User: The target is a thioredoxin family protein from Leptospira meyeri.

Target sequence: MGIAKDSNRKLIVVFGADWCPDCRALDGIFREPELKALLKENFILFKVDVGRFDKNLSLNEKLGDPIHNGIPALVVIEPTGKILTSTKGGEFSNASKMTKEQVLEYLYRL

Starting nanobody: QVQLQESGGGLVQPGGSLRLSCAASGTMADILVVGWYRQAPGKERELVASILLGGDTDYAESVEGRFTISRDNVKNTLYLQMNSLKPEDTAMYYCRDLLGSSWGQGTQVTVSS

In silico complex, binder last:
Amino acid sequence: MGIAKDSNRKLIVVFGADWCPDCRALDGIFREPELKALLKENFILFKVDVGRFDKNLSLNEKLGDPIHNGIPALVVIEPTGKILTSTKGGEFSNASKMTKEQVLEYLYRL
Amino acid sequence: QVQLQESGGGLVQPGGSLRLSCAASGTMADILVVGWYRQAPGKERELVASILLGGDTDYAESVEGRFTISRDNVKNTLYLQMNSLKPEDTAMYYCRDLLGSSWGQGTQVTVSS
């Protein structure tokens, strides 16, 4: 049985900036048709601009400082509000070298 | 615990507009993500618009370009401006903390010629 759209979708908050090549690379992968469909069907996605690490810092702190080891950083939050995972360790800091398949695998494991 | 109450629904002709309101009993800024859901008869609830604490928004494809979510932190009120309404927008509309567990009474929107 699939996840109902209204109450079971996890929240993904992506912290990044337009000057960040890895952030742009991840955004490009997310816009590919297969990824876009998966994200729209299974998640609620927000992209948060951190500027030069001078914007939205209170939100970053509220979510456990996911940008600590660089951007792009993702926080995945269960419908209950519990943080399921955070790429706080810089897991996507080399997103420009990641494949679509690697990003798909990460999302499927959520 | 912040309670949310919907209002502003009604009967409108296709192509018309409505603005829904969602009044918070407490501080809206304590809610990380708040949004509007709708449920048509016999269908499951669906999220149509949401807004993150920092102001970023997300919309369902079916309403993008026609609906606008916004909030007024001074009035502790969330809004949904609905333009170019279609019969398929007919539903009970709910505002909700997306990470909350309860639902309000909702406000009915009926789009009928």
């Amino acid at each position: 049985m699939g996840i109902a759209k209204d109450s079971n979708r996890k929240l993904i908050v992506v912290f990044g900036a337009d000057w960040c090549p890895d952030c742009r690379a991840l955004d490009g992968i997310f816009r590919e048709p297969e990824l876009k469909a998966l994200l729209k069907e299974n998640f609620i996605l927000f992209k948060v601009d951190v500027g030069r690490f001078d914007k939205n810092l209170s939100l970053n702190e509220k979510l456990g400082d996911p940008i600590h080891n660089g951007i792009p950083a993702l926080v995945v939050i269960e419908p209950t509000g519990k943080i399921l995972t955070s790429t706080k360790g810089g897991e996507f800091s080399n997103a420009s070298k990641m494949t679509k398949e690697q990003v798909l695998e990460y999302l499927y494991r959520l | 615990q912040v309670q949310l109450q919907e209002s502003g629904g009604g009967l409108v002709q296709p192509g018309g507009s409505l603005r829904l309101s969602c009044a918070a009993s407490g501080t809206m800024a304590d809610i990380l993500v708040v949004g509007w859901y709708r449920q048509a008869p016999g269908k499951e609830r669906e999220l149509v618009a949401s807004i993150l604490l920092g102001g970023d928004t997300d919309y369902a494809e079916s309403v993008e370009g026609r609906f606008t979510i916004s909030r007024d932190n001074v009035k502790n009120t969330l809004y949904l401006q609905m333009n170019s309404l279609k019969p398929e927008d007919t539903a009970m509309y709910y505002c909700r903390d997306l990470l909350g567990s309860s639902w309000g009474q909702g406000t009915q929107v009926t789009v009928s010629s």

All structures and outcomes here are computed predictions, judged at the binding interface rather than measured.

Does L52->V, numbering sequentially along each chain, improve the nanobody's binding to the target?

Reply: No, it makes predicted binding far worse. In CDR2, L52 rests against the target's hydrophobic V13, F46 and L59. With valine, the binder cannot be placed reliably, which suggests that the shorter side chain fills this patch poorly.

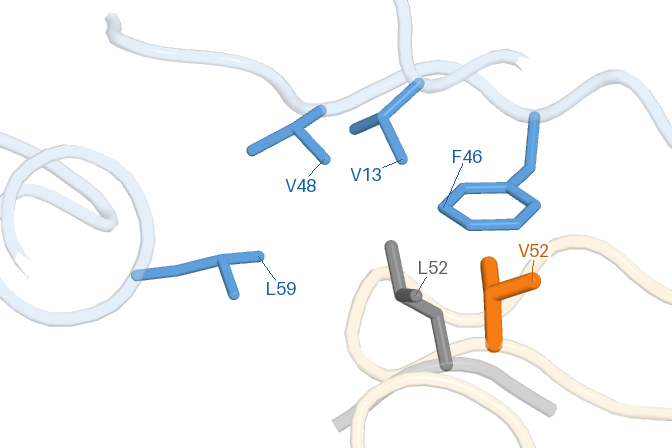
L52->V, with the old side chain in gray, the new one in orange and target residues V13, F46, V48 and L59 in blue. Dashes in these pictures mark polar contacts in a single prediction; the discussion ignores those that don't recur across predictions.

User: Tell me whether the L32->I candidate gains or loses affinity for the target.

Reply: Neither; predicted affinity is about unchanged, so the starting design remains the incumbent. In CDR1, L32 sits against target L63, while isoleucine only grazes L59, K62 and L63. Its similar size and hydrophobicity may be enough here.

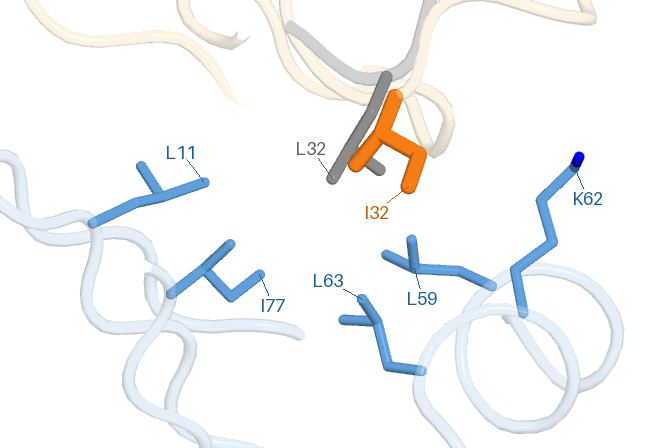
L32->I beside target L59, K62 and L63.

User: How does G54->L fare against the target compared with the incumbent?

Reply: It fares far worse in the predictions. G54 in CDR2 lightly brushes target N56, and the leucine candidate has no dependable binding pose. The loop may need glycine's backbone freedom or lack room for a side chain.

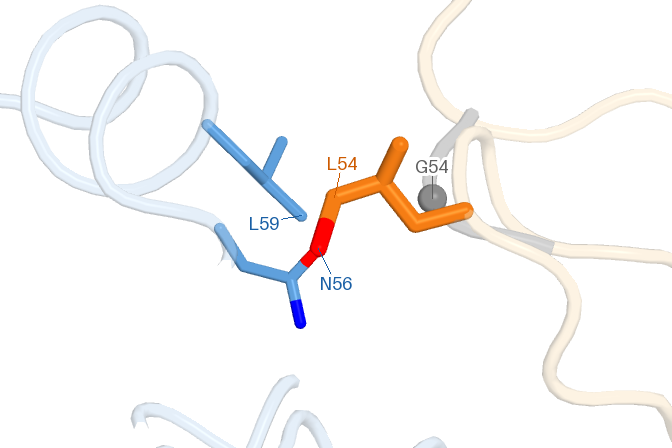
G54->L near target N56 and L59.

User: Does L52->R improve binding?

Reply: No, modelled binding is far worse. Leucine's fit against target V13, F46 and L59 gives way to an uncertain placement of the whole binder. A long, charged arginine is probably hard to bury among these nonpolar residues.

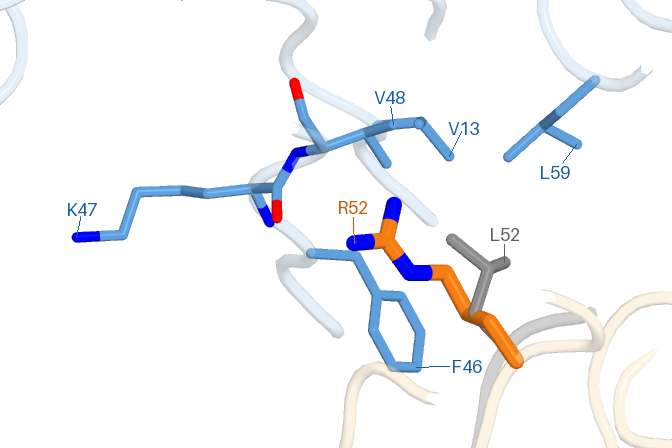
L52->R laid onto the earlier design's pose, with target V13, F46, K47, V48 and L59.

User: Tell me whether L98->F gains or loses affinity.

Reply: It loses predicted affinity. L98 in CDR3 lies against target I44. Phenylalanine keeps that contact and reaches target L11, while binder D56 picks up target F46. These added contacts do not explain the loss.

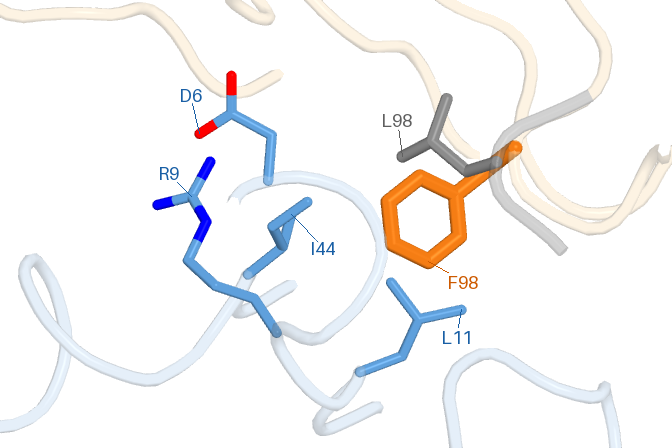
L98->F among target D6, R9, L11 and I44.

User: How does D58->N compare with the incumbent?

Reply: It is predicted to fare far better, and becomes the incumbent. D58 in CDR2 leans on target F46. Asparagine keeps that contact, adds target I44 and hydrogen-bonds to the backbone of target L45. The amide can donate a hydrogen bond, which a charged aspartate cannot, and it is probably easier to bury beside this hydrophobic strand.

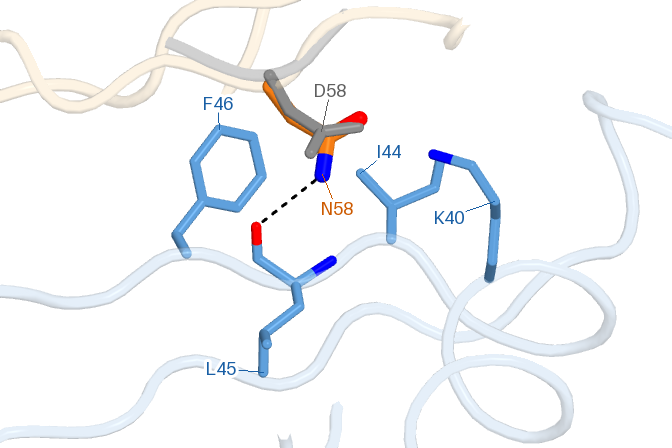
D58->N with target K40, I44, L45 and F46.

User: With N58 in place, does I51->Y improve binding?

Reply: No, computed binding is far worse. I51 in CDR2 only skims target F46, and tyrosine finds no lasting contact. Binder D56 shifts from target V48 to F46, while binder L52 and L53 lose target V13 and K62 respectively. The bulky ring may distort the loop that positions these neighbours.

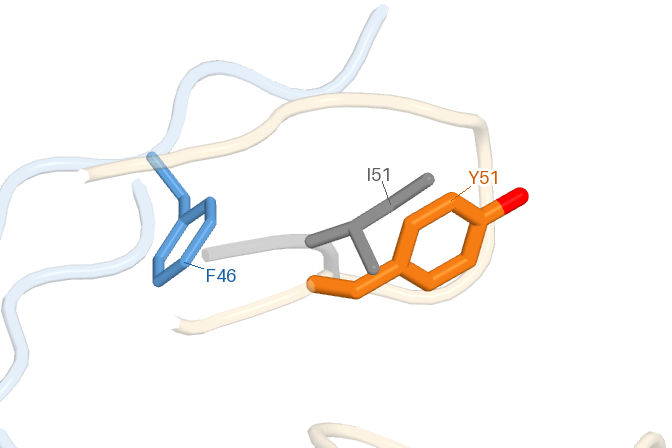
I51->Y near target F46.

User: Tell me whether D56->S gains or loses affinity.

Reply: It gains predicted affinity, so the incumbent now carries S56 and N58. In CDR2, D56 touches target V48. Serine instead meets target F46 and hydrogen-bonds to the backbone of K47, and binder S50 also settles against F46. The small hydroxyl side chain plausibly lets the loop fit the target strand more closely.

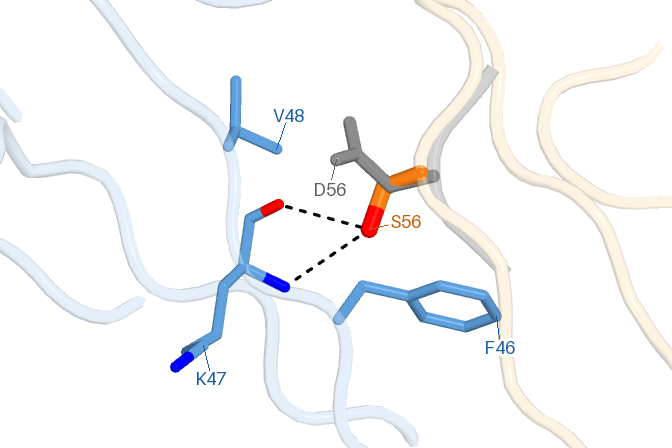
D56->S alongside target F46, K47 and V48.

User: How does L98->I fare compared with the incumbent?

Reply: It fares about equally in the predictions and is not kept. In this incumbent, L98 makes only glancing contact with target L11, I44 and P79. Isoleucine does the same, so the change in branching seems to matter little.

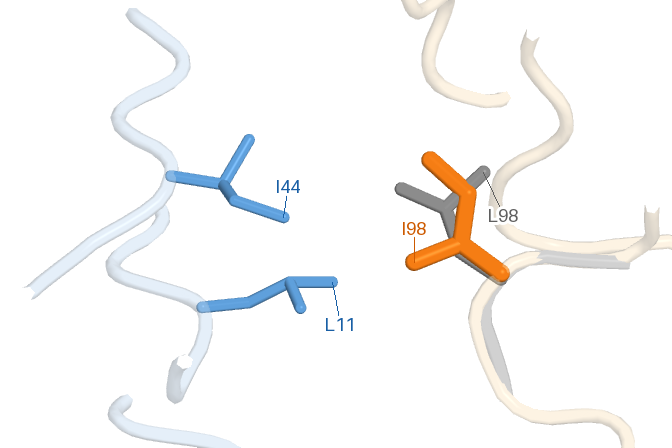
L98->I beside target L11 and I44.

User: Does S56->N improve binding?

Reply: No, it makes predicted binding far worse. Asparagine retains the hydrogen bond to the target's K47 backbone but rests on V48 instead of F46. Binder S50 loses target F46, and binder E44 loses a salt bridge to target K5. The packing resembles that of the similarly sized aspartate, suggesting that serine's advantage lies in being small.

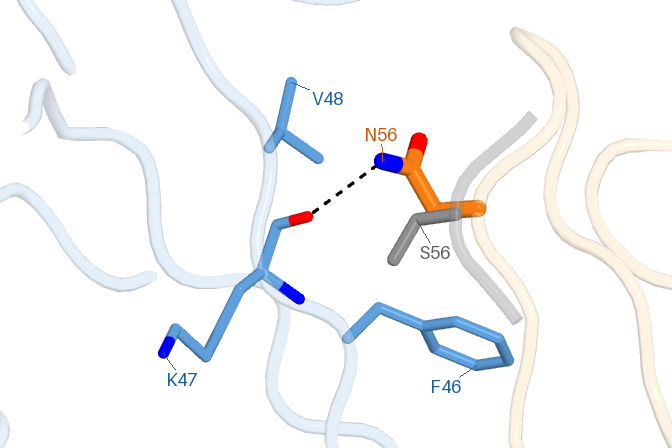
S56->N with target F46, K47 and V48.

User: Tell me whether T57->E gains or loses affinity.

Reply: Neither; modelled affinity is about the same, and T57 stays. Threonine and glutamate both just brush target F46. This CDR2 side chain probably points away from the interface, where a charge is easily tolerated.

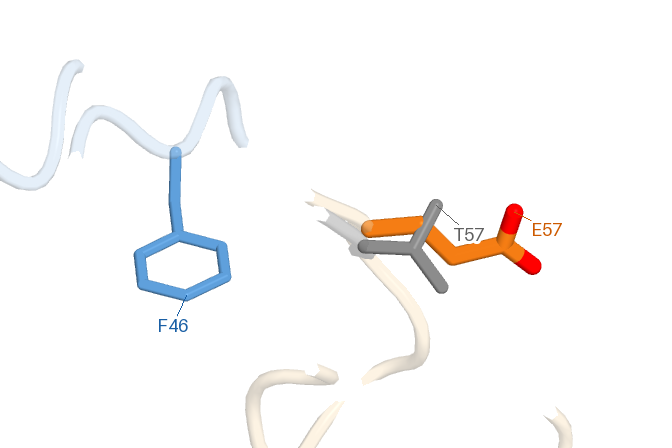
T57->E near target F46.

User: Could you describe how the L32->N candidate compares with the incumbent?

Reply: It is predicted to fare far worse. Leucine's packing against target L63 disappears, leaving asparagine in faint contact with K62. Since isoleucine is tolerated despite its light contacts, the likely problem is the loss of hydrophobic character.

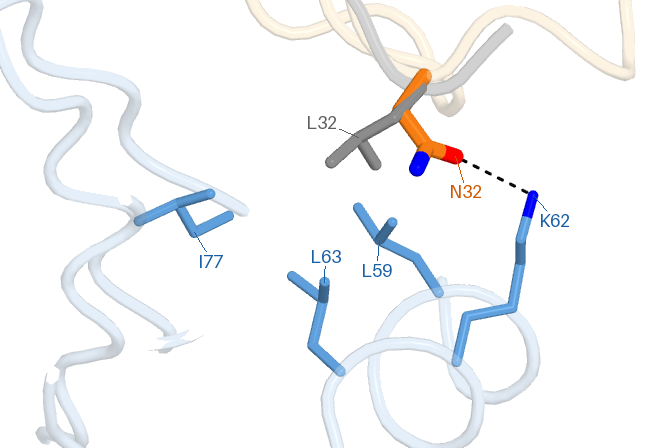
L32->N beside target L59, K62, L63 and I77.

User: Does L52->V improve binding now that S56 and N58 are present?

Reply: No, predicted binding is again far worse. Valine holds on to target F46 but misses V13 and L59, consistent with insufficient reach. Elsewhere, binder E44 loses its salt bridge to target K5, binder L47 its backbone hydrogen bond to target D6, and binder L53 its contact with target K62.

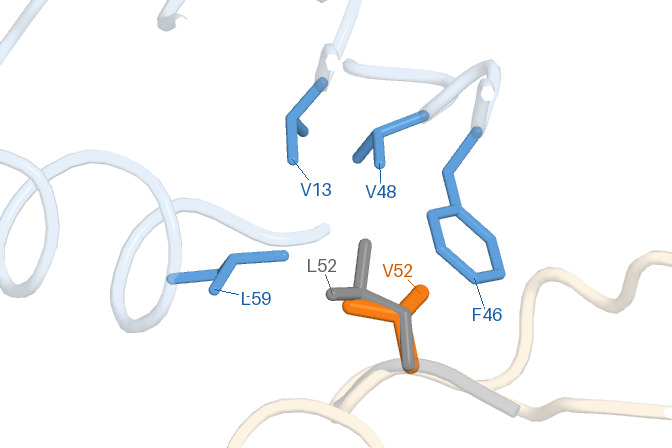
L52->V with target V13, F46, V48 and L59.

User: Tell me whether L53->D gains or loses affinity.

Reply: Neither; expected affinity is roughly unchanged, and the incumbent stands. L53 in CDR2 lies along target K62. Aspartate forms a salt bridge with that lysine and touches target L59, but the bridge from binder E44 to target K5 is lost. The gains and losses may cancel.

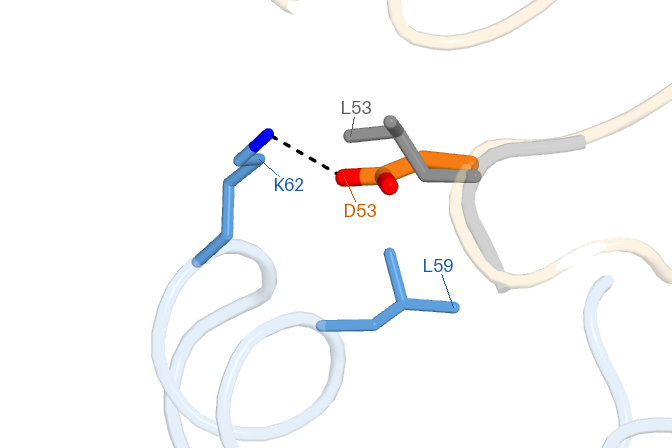
L53->D next to target L59 and K62.

User: How does L52->Y fare compared with the incumbent?

Reply: It fares worse in the predictions, and the binder adopts a different pose. Tyrosine leaves leucine's site at target V13, F46 and L59, lying instead against L11 and I44 and hydrogen-bonding to the R9 backbone. The ring may be too large for the original site.

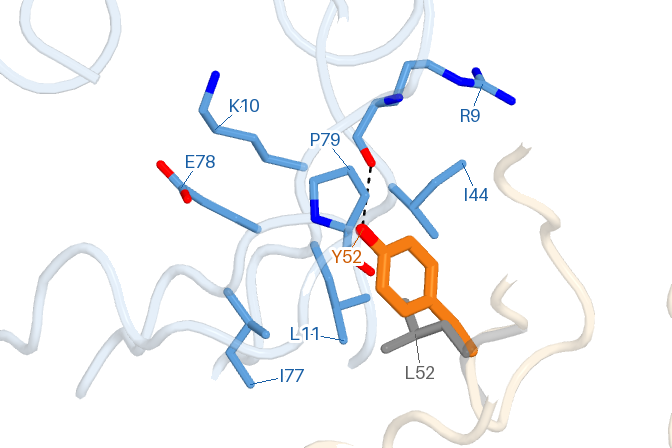
L52->Y with the old binder laid onto the new pose, near target R9, L11, I44 and P79.

User: Does S50->F improve binding?

Reply: No, computed binding is far worse. Either side chain at this CDR2 position contacts target F46, but with phenylalanine, binder E44 loses its salt bridge to target K5 and binder E61 no longer rests on target K40. The ring may act as a wedge that lifts the framework away.

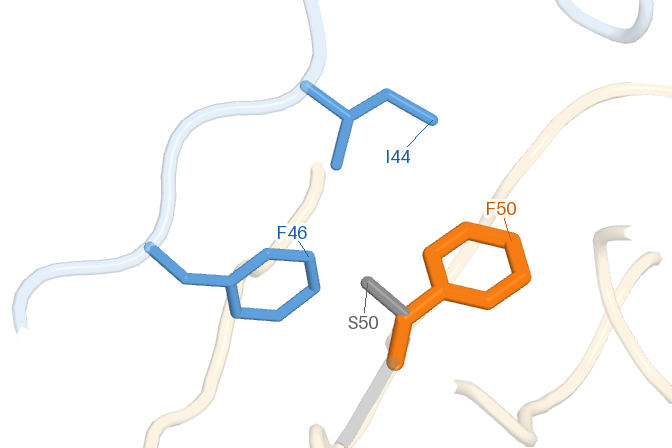
S50->F beside target I44 and F46.

User: Tell me whether D30->Q gains or loses affinity.

Reply: Neither; predicted affinity hardly moves, so the substitution is not kept. D30 in CDR1 scarcely reaches target K62, and glutamine has no consistent partner on the target. The position appears peripheral.

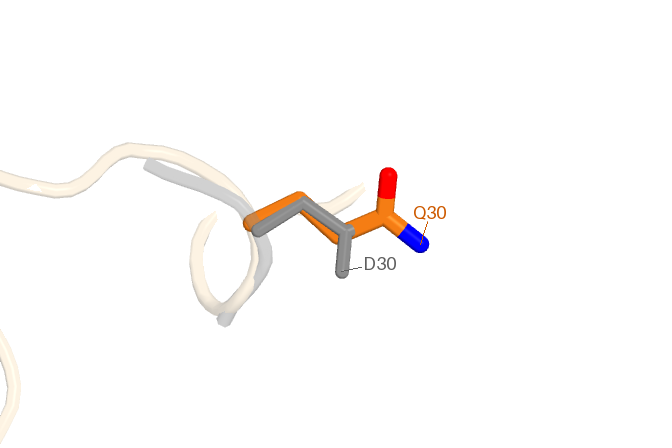
D30->Q, with no target residue close enough to be drawn.

User: How does V33->I compare with the incumbent?

Reply: It is predicted to fare worse. V33 in CDR1 nestles against target L11 and F46. Isoleucine keeps those contacts, but the salt bridge from binder E44 to target K5 disappears. The extra carbon may nudge the binder out of an already snug fit.

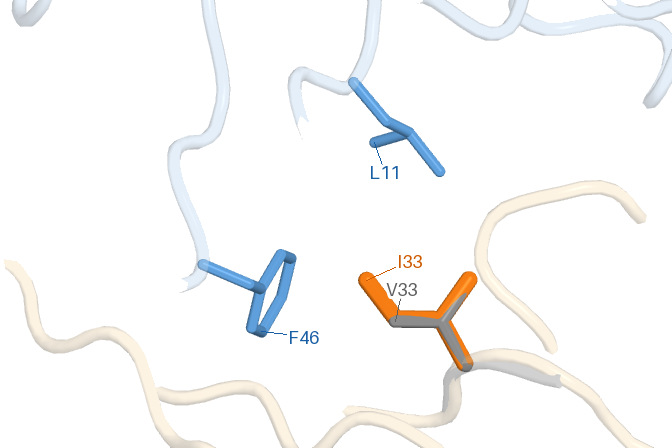
V33->I against target L11 and F46.

User: Which design is best overall?

Reply: It is the incumbent carrying D58->N and D56->S. It is predicted to bind far better than the starting nanobody, and its interface is modelled with confidence.

Final sequence: QVQLQESGGGLVQPGGSLRLSCAASGTMADILVVGWYRQAPGKERELVASILLGGSTNYAESVEGRFTISRDNVKNTLYLQMNSLKPEDTAMYYCRDLLGSSWGQGTQVTVSS

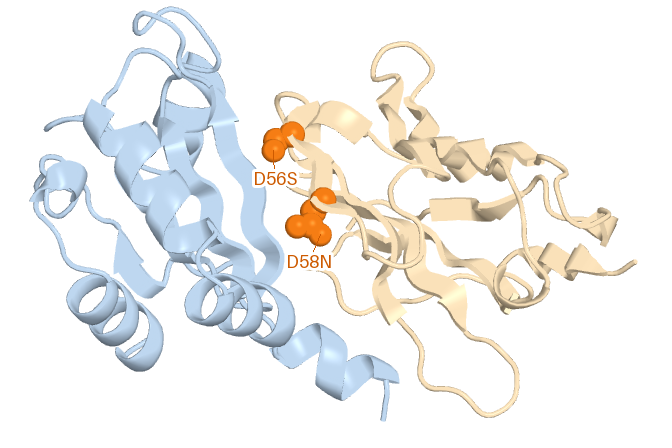
The whole final complex, with the target in pale blue, the binder in pale orange and the side chains from D56->S and D58->N as orange spheres.

User: What does this target want from a binder?

Reply: The predictions favor a CDR2 that fits closely along the target strand around F46 and hydrogen-bonds to its backbone through compact, neutral side chains. Binder N58 bonds to target L45, and binder S56 to target K47. Both do better than aspartate, and position 56 seems to need serine's small size as well.

They also favor aliphatic side chains of matching size: binder L52 on target V13, F46 and L59, binder V33 on target L11 and F46, and leucine or isoleucine at binder position 32 near target L63.

Around this core, binder L99 covers target L11, P79 and G81. In the framework, Y37 meets target D6, L47 meets target D6 and I44, and E44 and E61 form salt bridges with target K5 and K40 respectively. No candidate changes these positions, so their individual worth is unknown. Binder positions 30, 53 and 57 tolerate the substitutions tried, without gain.

On these predictions, a design should avoid shorter, charged or aromatic replacements for binder L52, a polar residue such as asparagine at 32, and added bulk at 33, 50, 51, 54, 56 or 98.